# Redesigning a Nanobody Against a Tetratricopeptide Repeat Protein

The target is a tetratricopeptide repeat protein from Aphanizomenonaceae.

Target sequence: QAIKLNPNYAQAYINRGDVYYNQHKWDLALADYTQAIKLNPNYAQAYINRGSVYYNQHKWDLALAHYTEAIKLNPNYADAYYGRGNVYYNQQKWDLALAHYTEAIKLNSNHANAYNNRGRIYSQLGDINKARENFQRAAQLFRIQGDTAAYQETIKLLNSL

Starting nanobody, with residues numbered straight along the chain: QVQLQESGGGLVQAGGSLRLSCAASGTIPSDNSMGWYRQAPGKERELVAGISSGGDAGYADSVKGRFTISRDNAKNTVYLQMNSLKPEDTAVYYCAVRNLRRGYPFDGPYYWGQGTQVTVSS

Structure prediction before any mutation:
Amino acid sequence: QAIKLNPNYAQAYINRGDVYYNQHKWDLALADYTQAIKLNPNYAQAYINRGSVYYNQHKWDLALAHYTEAIKLNPNYADAYYGRGNVYYNQQKWDLALAHYTEAIKLNSNHANAYNNRGRIYSQLGDINKARENFQRAAQLFRIQGDTAAYQETIKLLNSL
Amino acid sequence: QVQLQESGGGLVQAGGSLRLSCAASGTIPSDNSMGWYRQAPGKERELVAGISSGGDAGYADSVKGRFTISRDNAKNTVYLQMNSLKPEDTAVYYCAVRNLRRGYPFDGPYYWGQGTQVTVSS
């Protein structure tokens, strides 16, 4: 219970917020991420994390604003571009989503989720060769990263091409 | 906060073996994976091997068949047994713990160790 013993520790709030996030306890995750931002307003990760709660609540404008703030604070933060890409993907704005996933991959060539979602867009657009390339890379990365569920889902996507 | 302490690096002749260890402490995410990355001078940090909490292991093609990753969940420790080492394996090796997020596929936060040097002489 490190947060109770050191309430000014921004990373501890991120860590507890992540537990609540994984439990879908959005209000509790929001409270913890909000405290992390209060303790360190330049903490780009906290904006990504709070934006991701808003993303899961389908509050697209709030999610976009948070990912945009994270990019402003750290223009090389691949996860923030990935987050904006996800918002555009859910709005079916394929060109914008592609551009953002491509930027996330440029900044982090091991970004398995960005490859996977870029593959989904190429599949939607009928470019089967690019879809396959992206899914194959995502599956390779998910397996090495120990994300078995994501690996299995990506293999299903590959097989459905 | 997750704190990671690597050990086991050093200098070894080509063909030799090393075993890396990484103990994780602090508030460790309940849904996690552990892994090893490496960075040679002038190169990008690359993913070497990873292992799920359930023990499912994956390897980069460059190390498959030579490296074995394992973990001890009771000790929150991940190991990398490196056999048949080549000069190309020379790098700083970083332990990482990934907080796996549920729901839509976001990369979870990564927690990094300080790294341990592995040098393979010809």

The structures and the changes in binding described here were all computed; none was measured.

## L100G

The first round tested the mutation L100G in CDR3, and its predicted effect was negative. In the starting design, the binder's L100 packed against D147, in a loop of the target. With glycine there, the model no longer settled on a confident way of docking. A likely reason is size: glycine has no side chain to fill the space leucine had occupied. The starting design remained the template.

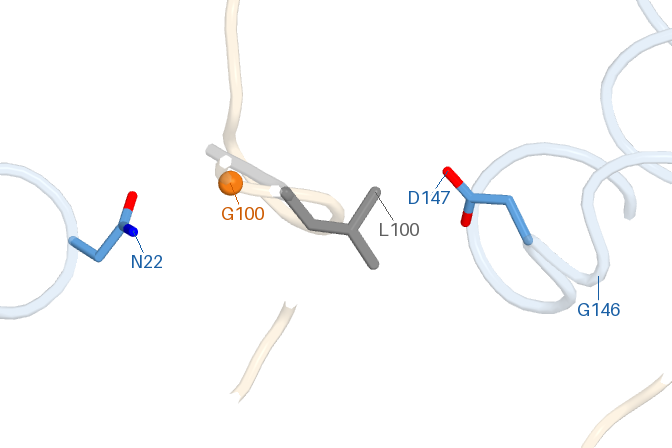
L100G in close-up, with the old side chain in gray, the new one in orange and target residues N22, G146 and D147 in blue. Here and below, any dashes link polar atoms that lie close in one sampled model; the text goes by what most predictions agree on, which may be fewer bonds.

## N99K

Next came N99K, one position earlier in CDR3. Predicted binding was reduced, so the template did not change. N99 had hydrogen-bonded to the target's N22, whereas K99 made no lasting contact with the target. Elsewhere the binder's D61 gained a salt bridge with the target's R143, and D56 now packed on G146, but S33 and S52 both lost their packing on that glycine. Lysine is longer than asparagine and carries a charge, which may suit the spot beside N22 less well.

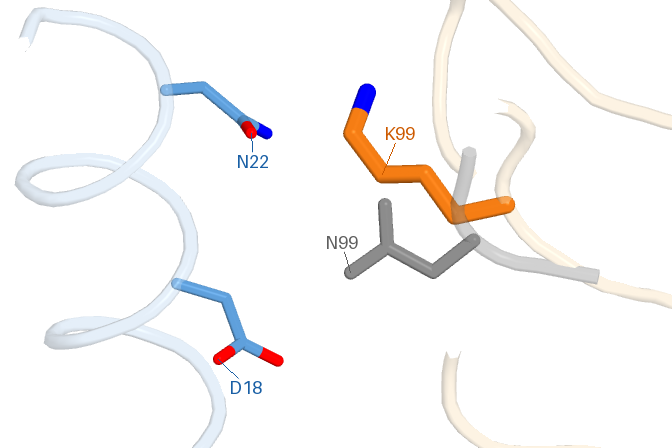
N99K in close-up, with target residues D18 and N22.

## G50W

The third mutation, G50W, sat in CDR2 and was strongly disfavored by the calculation. G50 had paired with the target's I144, backbone to backbone. The tryptophan variant gave no reliable docked arrangement, so its own contacts cannot be read. The plain inference is bulk: a very large side chain was added where the backbones of the two proteins had met closely. The template stood.

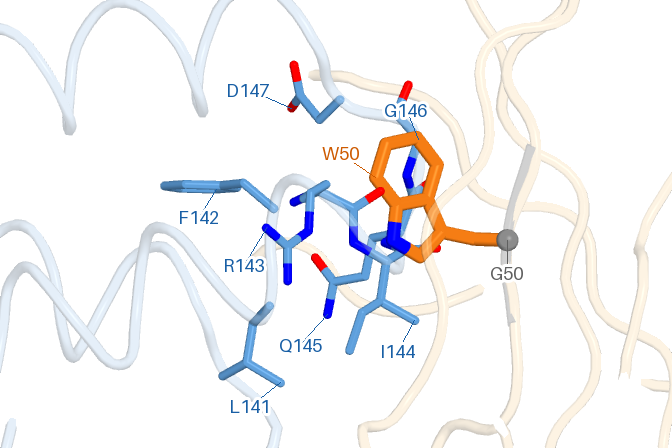
G50W in close-up, the variant laid onto the earlier design's pose, with target residues L141 through D147.

## G58D and Y104S

Two mutations were then made together, G58D in CDR2 and Y104S in CDR3. The pair was predicted to be very harmful, and the template was kept. G58 had sat only at the edge of the target, near R143 and I144. Y104 had packed on the target's Y55, one aromatic ring near another. Serine is small and has no ring, so losing that packing may have contributed. Still, the pair left no trustworthy pose, and this round cannot divide the damage between the two changes.

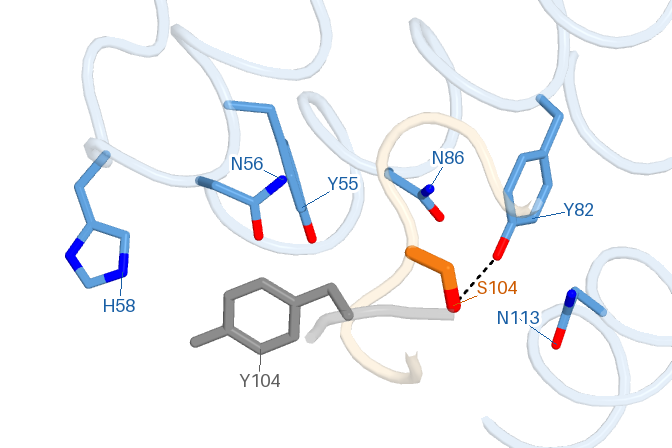
Y104S in close-up, with target residues Y55, N56, H58, Y82, N86 and N113.

## Y59K and Y110G

Y59K in CDR2 and Y110G in CDR3 were tried as a pair, and predicted binding was essentially unchanged. Both tyrosines had been marginal, Y59 close to I144 and Y110 close to Q145. K59 stayed marginal, near R143 and I144, while G110 had no stable contact. Around them, the backbone of R45 gained a hydrogen bond to N110 and the side chain of D107 gained one to the backbone of A112, while P105 lost its backbone bond to Y82. With so little at stake at either position, a small effect is unsurprising. The pair was not carried forward.

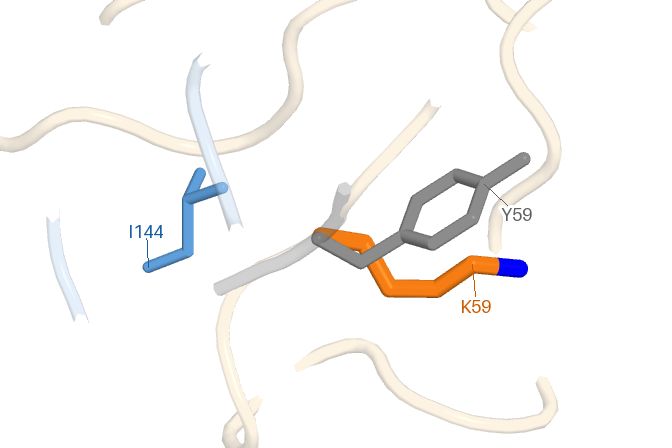
Y59K in close-up, with target residue I144.

## Y59L and R98W

The next round returned to position 59 with Y59L and added R98W in CDR3. Predicted binding was improved, and this double mutant became the new template. R98 had hydrogen-bonded to the target's Q145. W98 bonded to the backbone of that same residue and also packed against it, a gain that fits tryptophan's broad aromatic surface. At position 59, leucine's backbone now hydrogen-bonded to R143, and D61 formed a salt bridge with that arginine. Some packing on G146 was lost. Because the mutations came together, neither can claim the improvement alone.

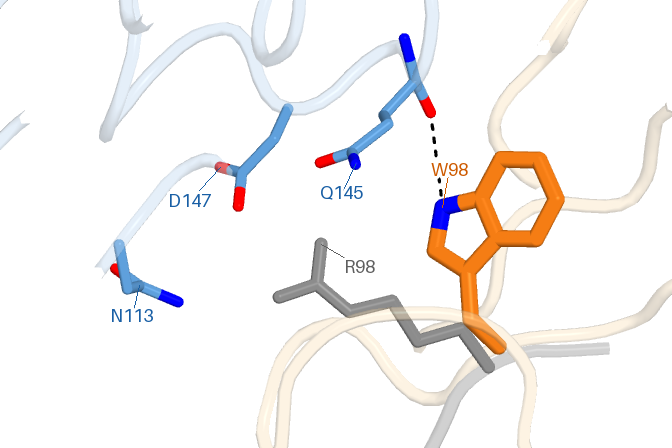
R98W in close-up, with target residues N113, Q145 and D147.

## G58Y

On the new template, G58Y was tested alone, and its predicted effect was strongly negative. The glycine had only brushed R143 and I144 on the target. Tyrosine might have been expected to reach further, but the model found no dependable pose for it. The likeliest explanation is that so large a side chain does not fit there, though without a pose this remains an inference. The template was unchanged.

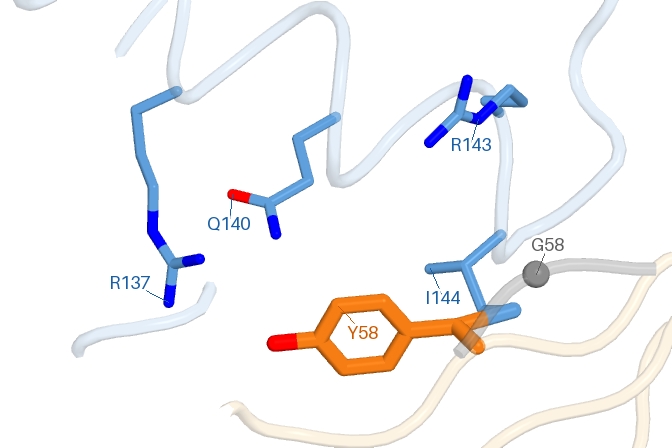
G58Y in close-up, with target residues R137, Q140, R143 and I144.

## Y110V and Y111R

Y110V and Y111R changed two neighbors near the end of CDR3, and together they were predicted to be harmless, with no real gain or loss. In this template Y110 hydrogen-bonded to the target's N15 and D18, and Y111 lay near N15. Neither replacement held a steady contact. Meanwhile Y104 gained hydrogen bonds to Y67 and to the backbone of G83, and the backbone of G103 gained one to N22. Those gains may have offset the losses. The template stayed as it was.

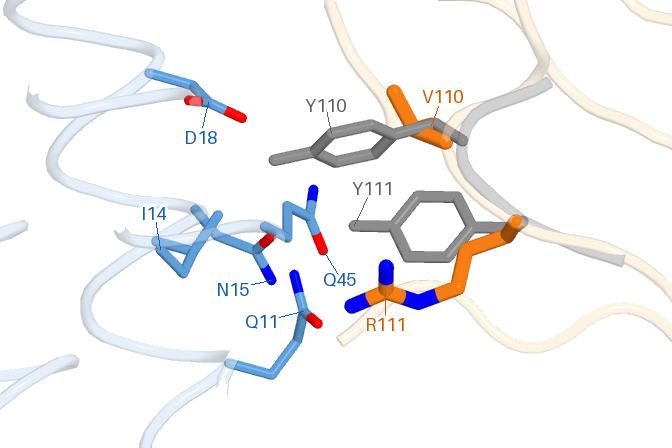
Y110V and Y111R in close-up, with target residues Q11, I14, N15, D18 and Q45.

## G58T and P105E

G58T was paired with P105E, and the calculation strongly disfavored the combination. P105 had packed on I48 and Y82, a largely nonpolar patch of the target. Glutamate would place a negative charge there, which is a plausible source of trouble. Position 58 changed at the same time, however, and the variant had no confident pose, so the blame cannot be assigned. The template was retained.

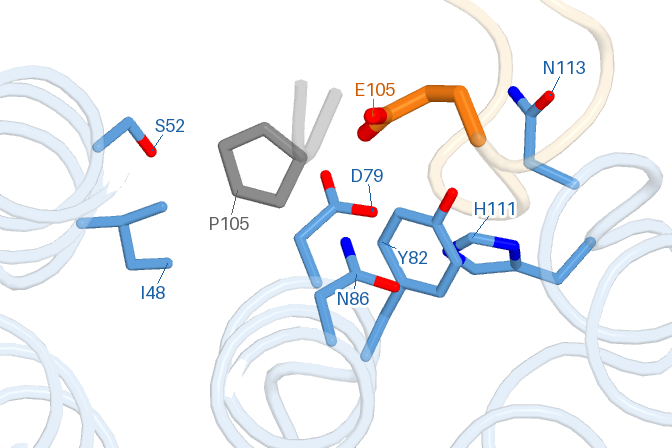
P105E in close-up, the variant laid onto the earlier design's pose, with target residues I48, S52, D79, Y82, N86, H111 and N113.

## L59I and Y110P

Here L59I was combined with Y110P, and predicted binding was reduced. I59 kept the backbone hydrogen bond to R143. P110 lost the tyrosine's bonds to N15 and D18, but Y110V with Y111R had lost them too without a predicted penalty. Other changes went both ways: P105 gained packing on Y55 and a backbone bond to Y82 but left I48, F106 lost its packing on N49, and D107 lost its backbone bond to D79. The contacts do not single out a cause. The template remained in place.

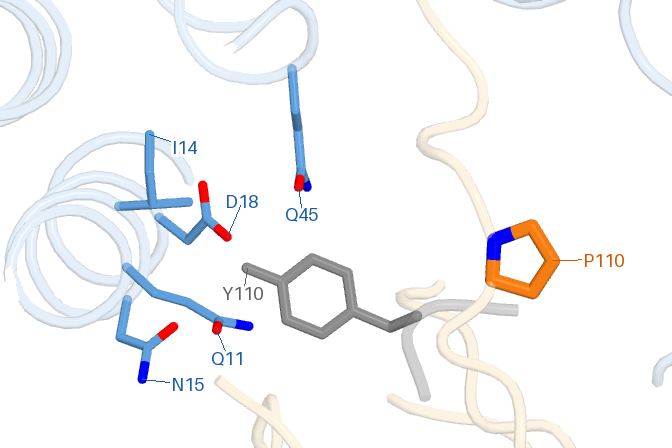
Y110P in close-up, with target residues Q11, I14, N15, D18 and Q45.

## S33H

S33H, in CDR1, was predicted to be harmful. The side chain of S33 had hydrogen-bonded to the backbone of the target's Q145. H33 lost that bond and merely skirted Q145, G146 and D147. New polar contacts appeared elsewhere, including a salt bridge between the binder's R101 and the target's D18, yet they did not rescue the prediction. Histidine is much larger than serine, which may be why it fitted less well. The template carried on unchanged.

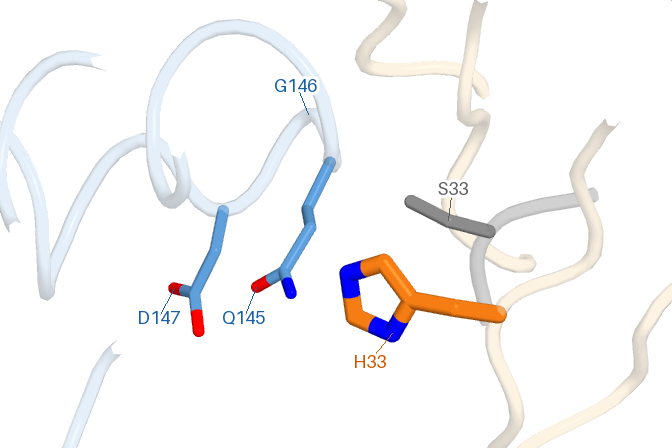
S33H in close-up, with target residues Q145, G146 and D147.

## W98R and D107N

This round put the original arginine back with W98R and added D107N. The predicted effect was negative, and the template held. R98 lost the packing and hydrogen bond that W98 had made at Q145. D107 had bonded to N113, to the backbones of A112 and N113, and through its own backbone to D79; N107 kept only the bond to the side chain of N113. The whole pose also shifted. Losing tryptophan's aromatic surface is a reasonable partial explanation, but the two mutations cannot be separated.

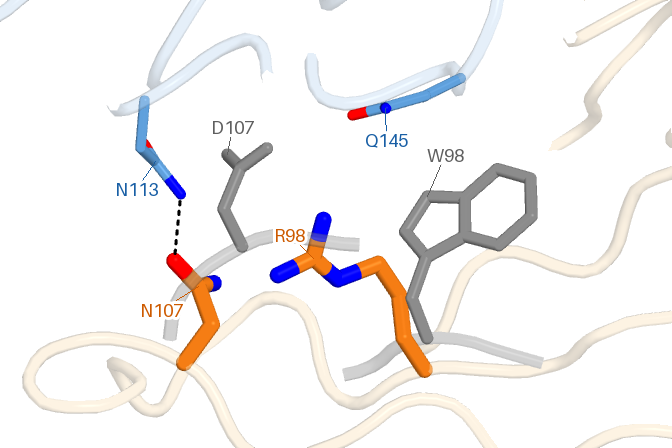
W98R and D107N in close-up, the old binder laid onto the new pose, with target residues N113 and Q145.

## S33T

S33T was a gentler change at position 33, and it too was disfavored by the calculation. Threonine kept the hydrogen bond to the backbone of Q145 and even packed on that residue, so the listed contacts do not explain the loss. Threonine is slightly bulkier than serine, and a tight space would be consistent with both replacements tried here. That is only an inference. The template kept its serine.

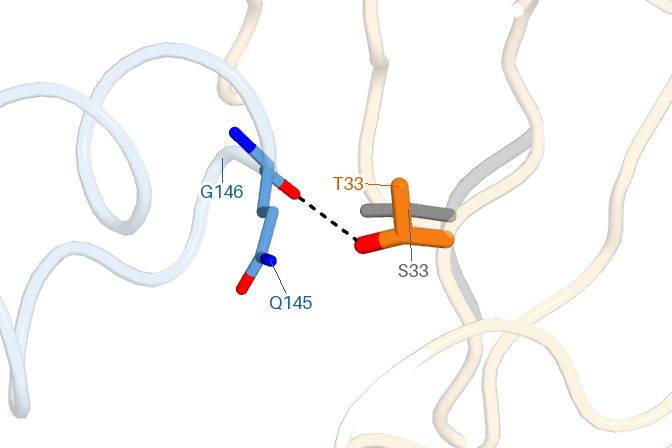
S33T in close-up, with target residues Q145 and G146.

## G50S

G50S revisited the CDR2 glycine with a far smaller side chain than tryptophan. It was still predicted to be very harmful. The template's G50 paired with I144 through the two backbones, and the serine variant gave no firm pose. Taken with G50W, this suggests there is little room for any side chain at position 50. The template was left alone.

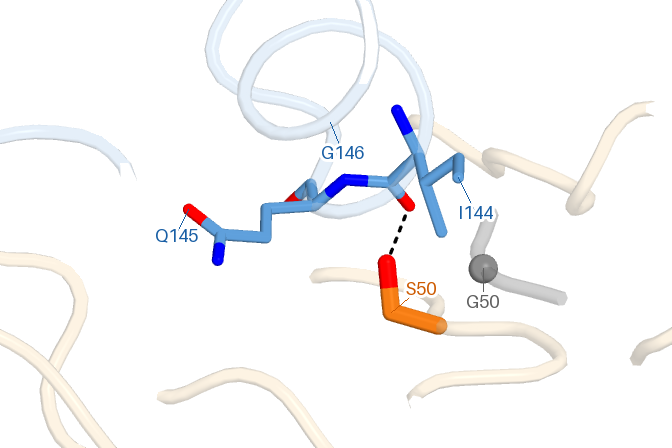
G50S in close-up, with target residues I144, Q145 and G146.

## L100F and D107E

L100F and D107E both enlarged their side chains, and predicted binding was reduced. F100 packed on Q145 and G146 as well as D147. E107 kept most of the aspartate's bonds and added one to Q145, while R101 gained a salt bridge with D18. Against that, F106 lost its packing on I48 and N49. The added length and bulk may have disturbed this neighboring contact, though neither mutation can be held responsible alone. The template persisted.

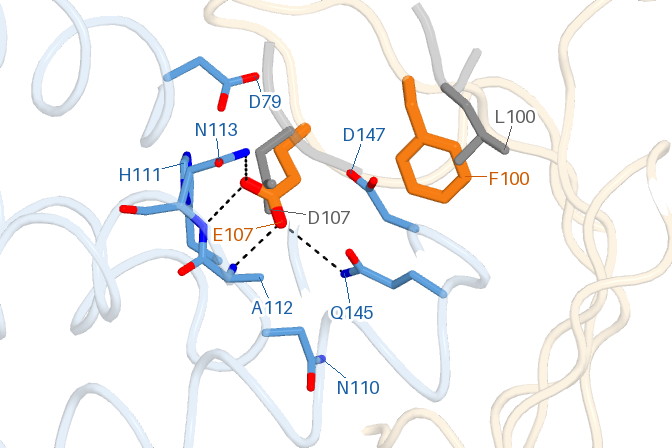
L100F and D107E in close-up, with target residues D79, N110, H111, A112, N113, Q145 and D147.

## G103Q

G103Q, in CDR3, was predicted to be helpful and became the new template. G103 had only grazed the target's Y21 and N22. Q103 packed on Y21 and hydrogen-bonded to Y33. A polar side chain able to reach both tyrosines is a sensible explanation for the gain. It came despite the loss of D107's packing on N113 and Y110's hydrogen bond to D18.

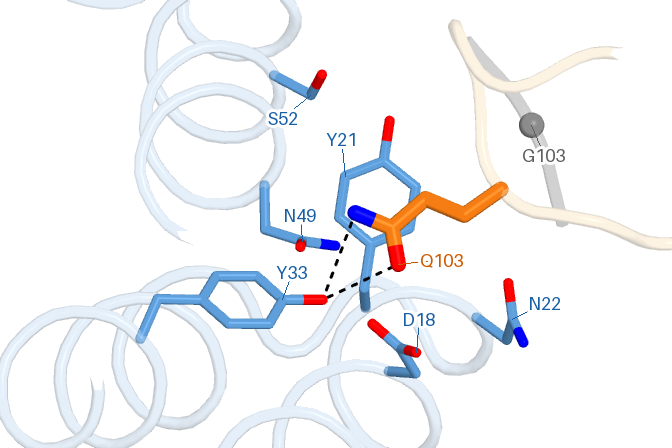
G103Q in close-up, with target residues D18, Y21, N22, Y33, N49 and S52.

## F106L and D107N

F106L and D107N were made together on the Q103 template, and the predicted effect was strongly negative. F106 had packed on Q45, I48, N49 and D79; L106 kept only N49 of these and turned to Y21 and S52. N107 lost the bonds to D79 and to the backbones of A112 and N113. Q103 also lost its bond to Y33. Leucine lacks the phenylalanine ring, and asparagine lacks the aspartate charge; either could matter, and the pair does not say which. The template was not replaced.

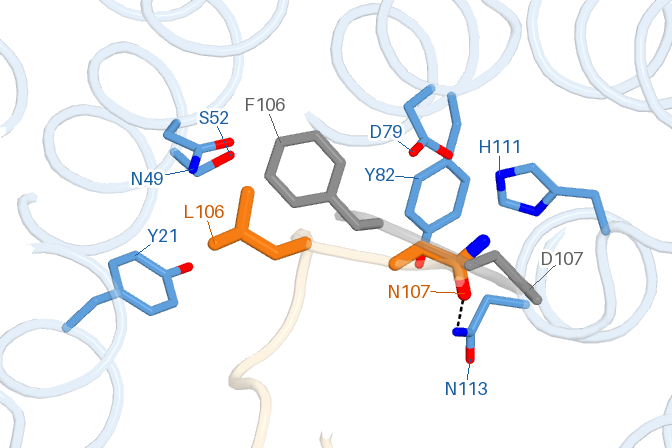
F106L and D107N in close-up, with target residues Y21, N49, S52, D79, Y82, H111 and N113.

## The design that came out on top

The best design therefore carried Y59L, R98W and G103Q, and its predicted binding was far better than the starting nanobody's. Confidence in its modelled interface was moderate.

Final nanobody: QVQLQESGGGLVQAGGSLRLSCAASGTIPSDNSMGWYRQAPGKERELVAGISSGGDAGLADSVKGRFTISRDNAKNTVYLQMNSLKPEDTAVYYCAVWNLRRQYPFDGPYYWGQGTQVTVSS

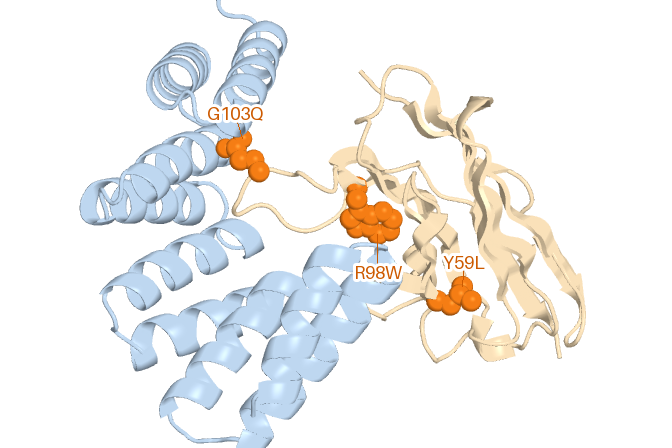
The whole final complex, with the target in pale blue, the binder in pale orange and the side chains that differ from the start as orange spheres.

## What this target wants from a binder

The predictions favor a nanobody that keeps close to the target's stretch from R143 to T148 while CDR3 reaches across the helices. At position 50, they favor glycine: both a large and a small side chain were strongly disfavored. Position 58 also looks best as glycine. Tyrosine failed there on its own, while aspartate and threonine failed only in company. Position 33 favors serine, small and able to bond to the backbone of Q145.

In CDR3, position 98 probably wants a broad aromatic side chain against Q145, although tryptophan was never tested alone. Asparagine suits position 99 better than lysine. Leucine suits position 100 better than glycine, and phenylalanine brought no gain when paired with D107E. Position 103 rewards a polar side chain that can reach Y21 and Y33, as glutamine does.

Positions 104 to 106 are best left as tyrosine, proline and phenylalanine, which pack around Y55, I48 and Y82. Their replacements all did badly, but always alongside another mutation. The same doubt applies to D107, where neither asparagine nor glutamate helped, even though the target's own D79 lies close by. Positions 59 and 110 seem more forgiving, with some changes there costing nothing in the predictions.

What to avoid, then, is bulk at the close-fitting glycines and at S33, and the loss of CDR3 side chains that already pack well. New contacts alone are a poor guide: several variants gained hydrogen bonds or salt bridges and were still predicted to bind less well.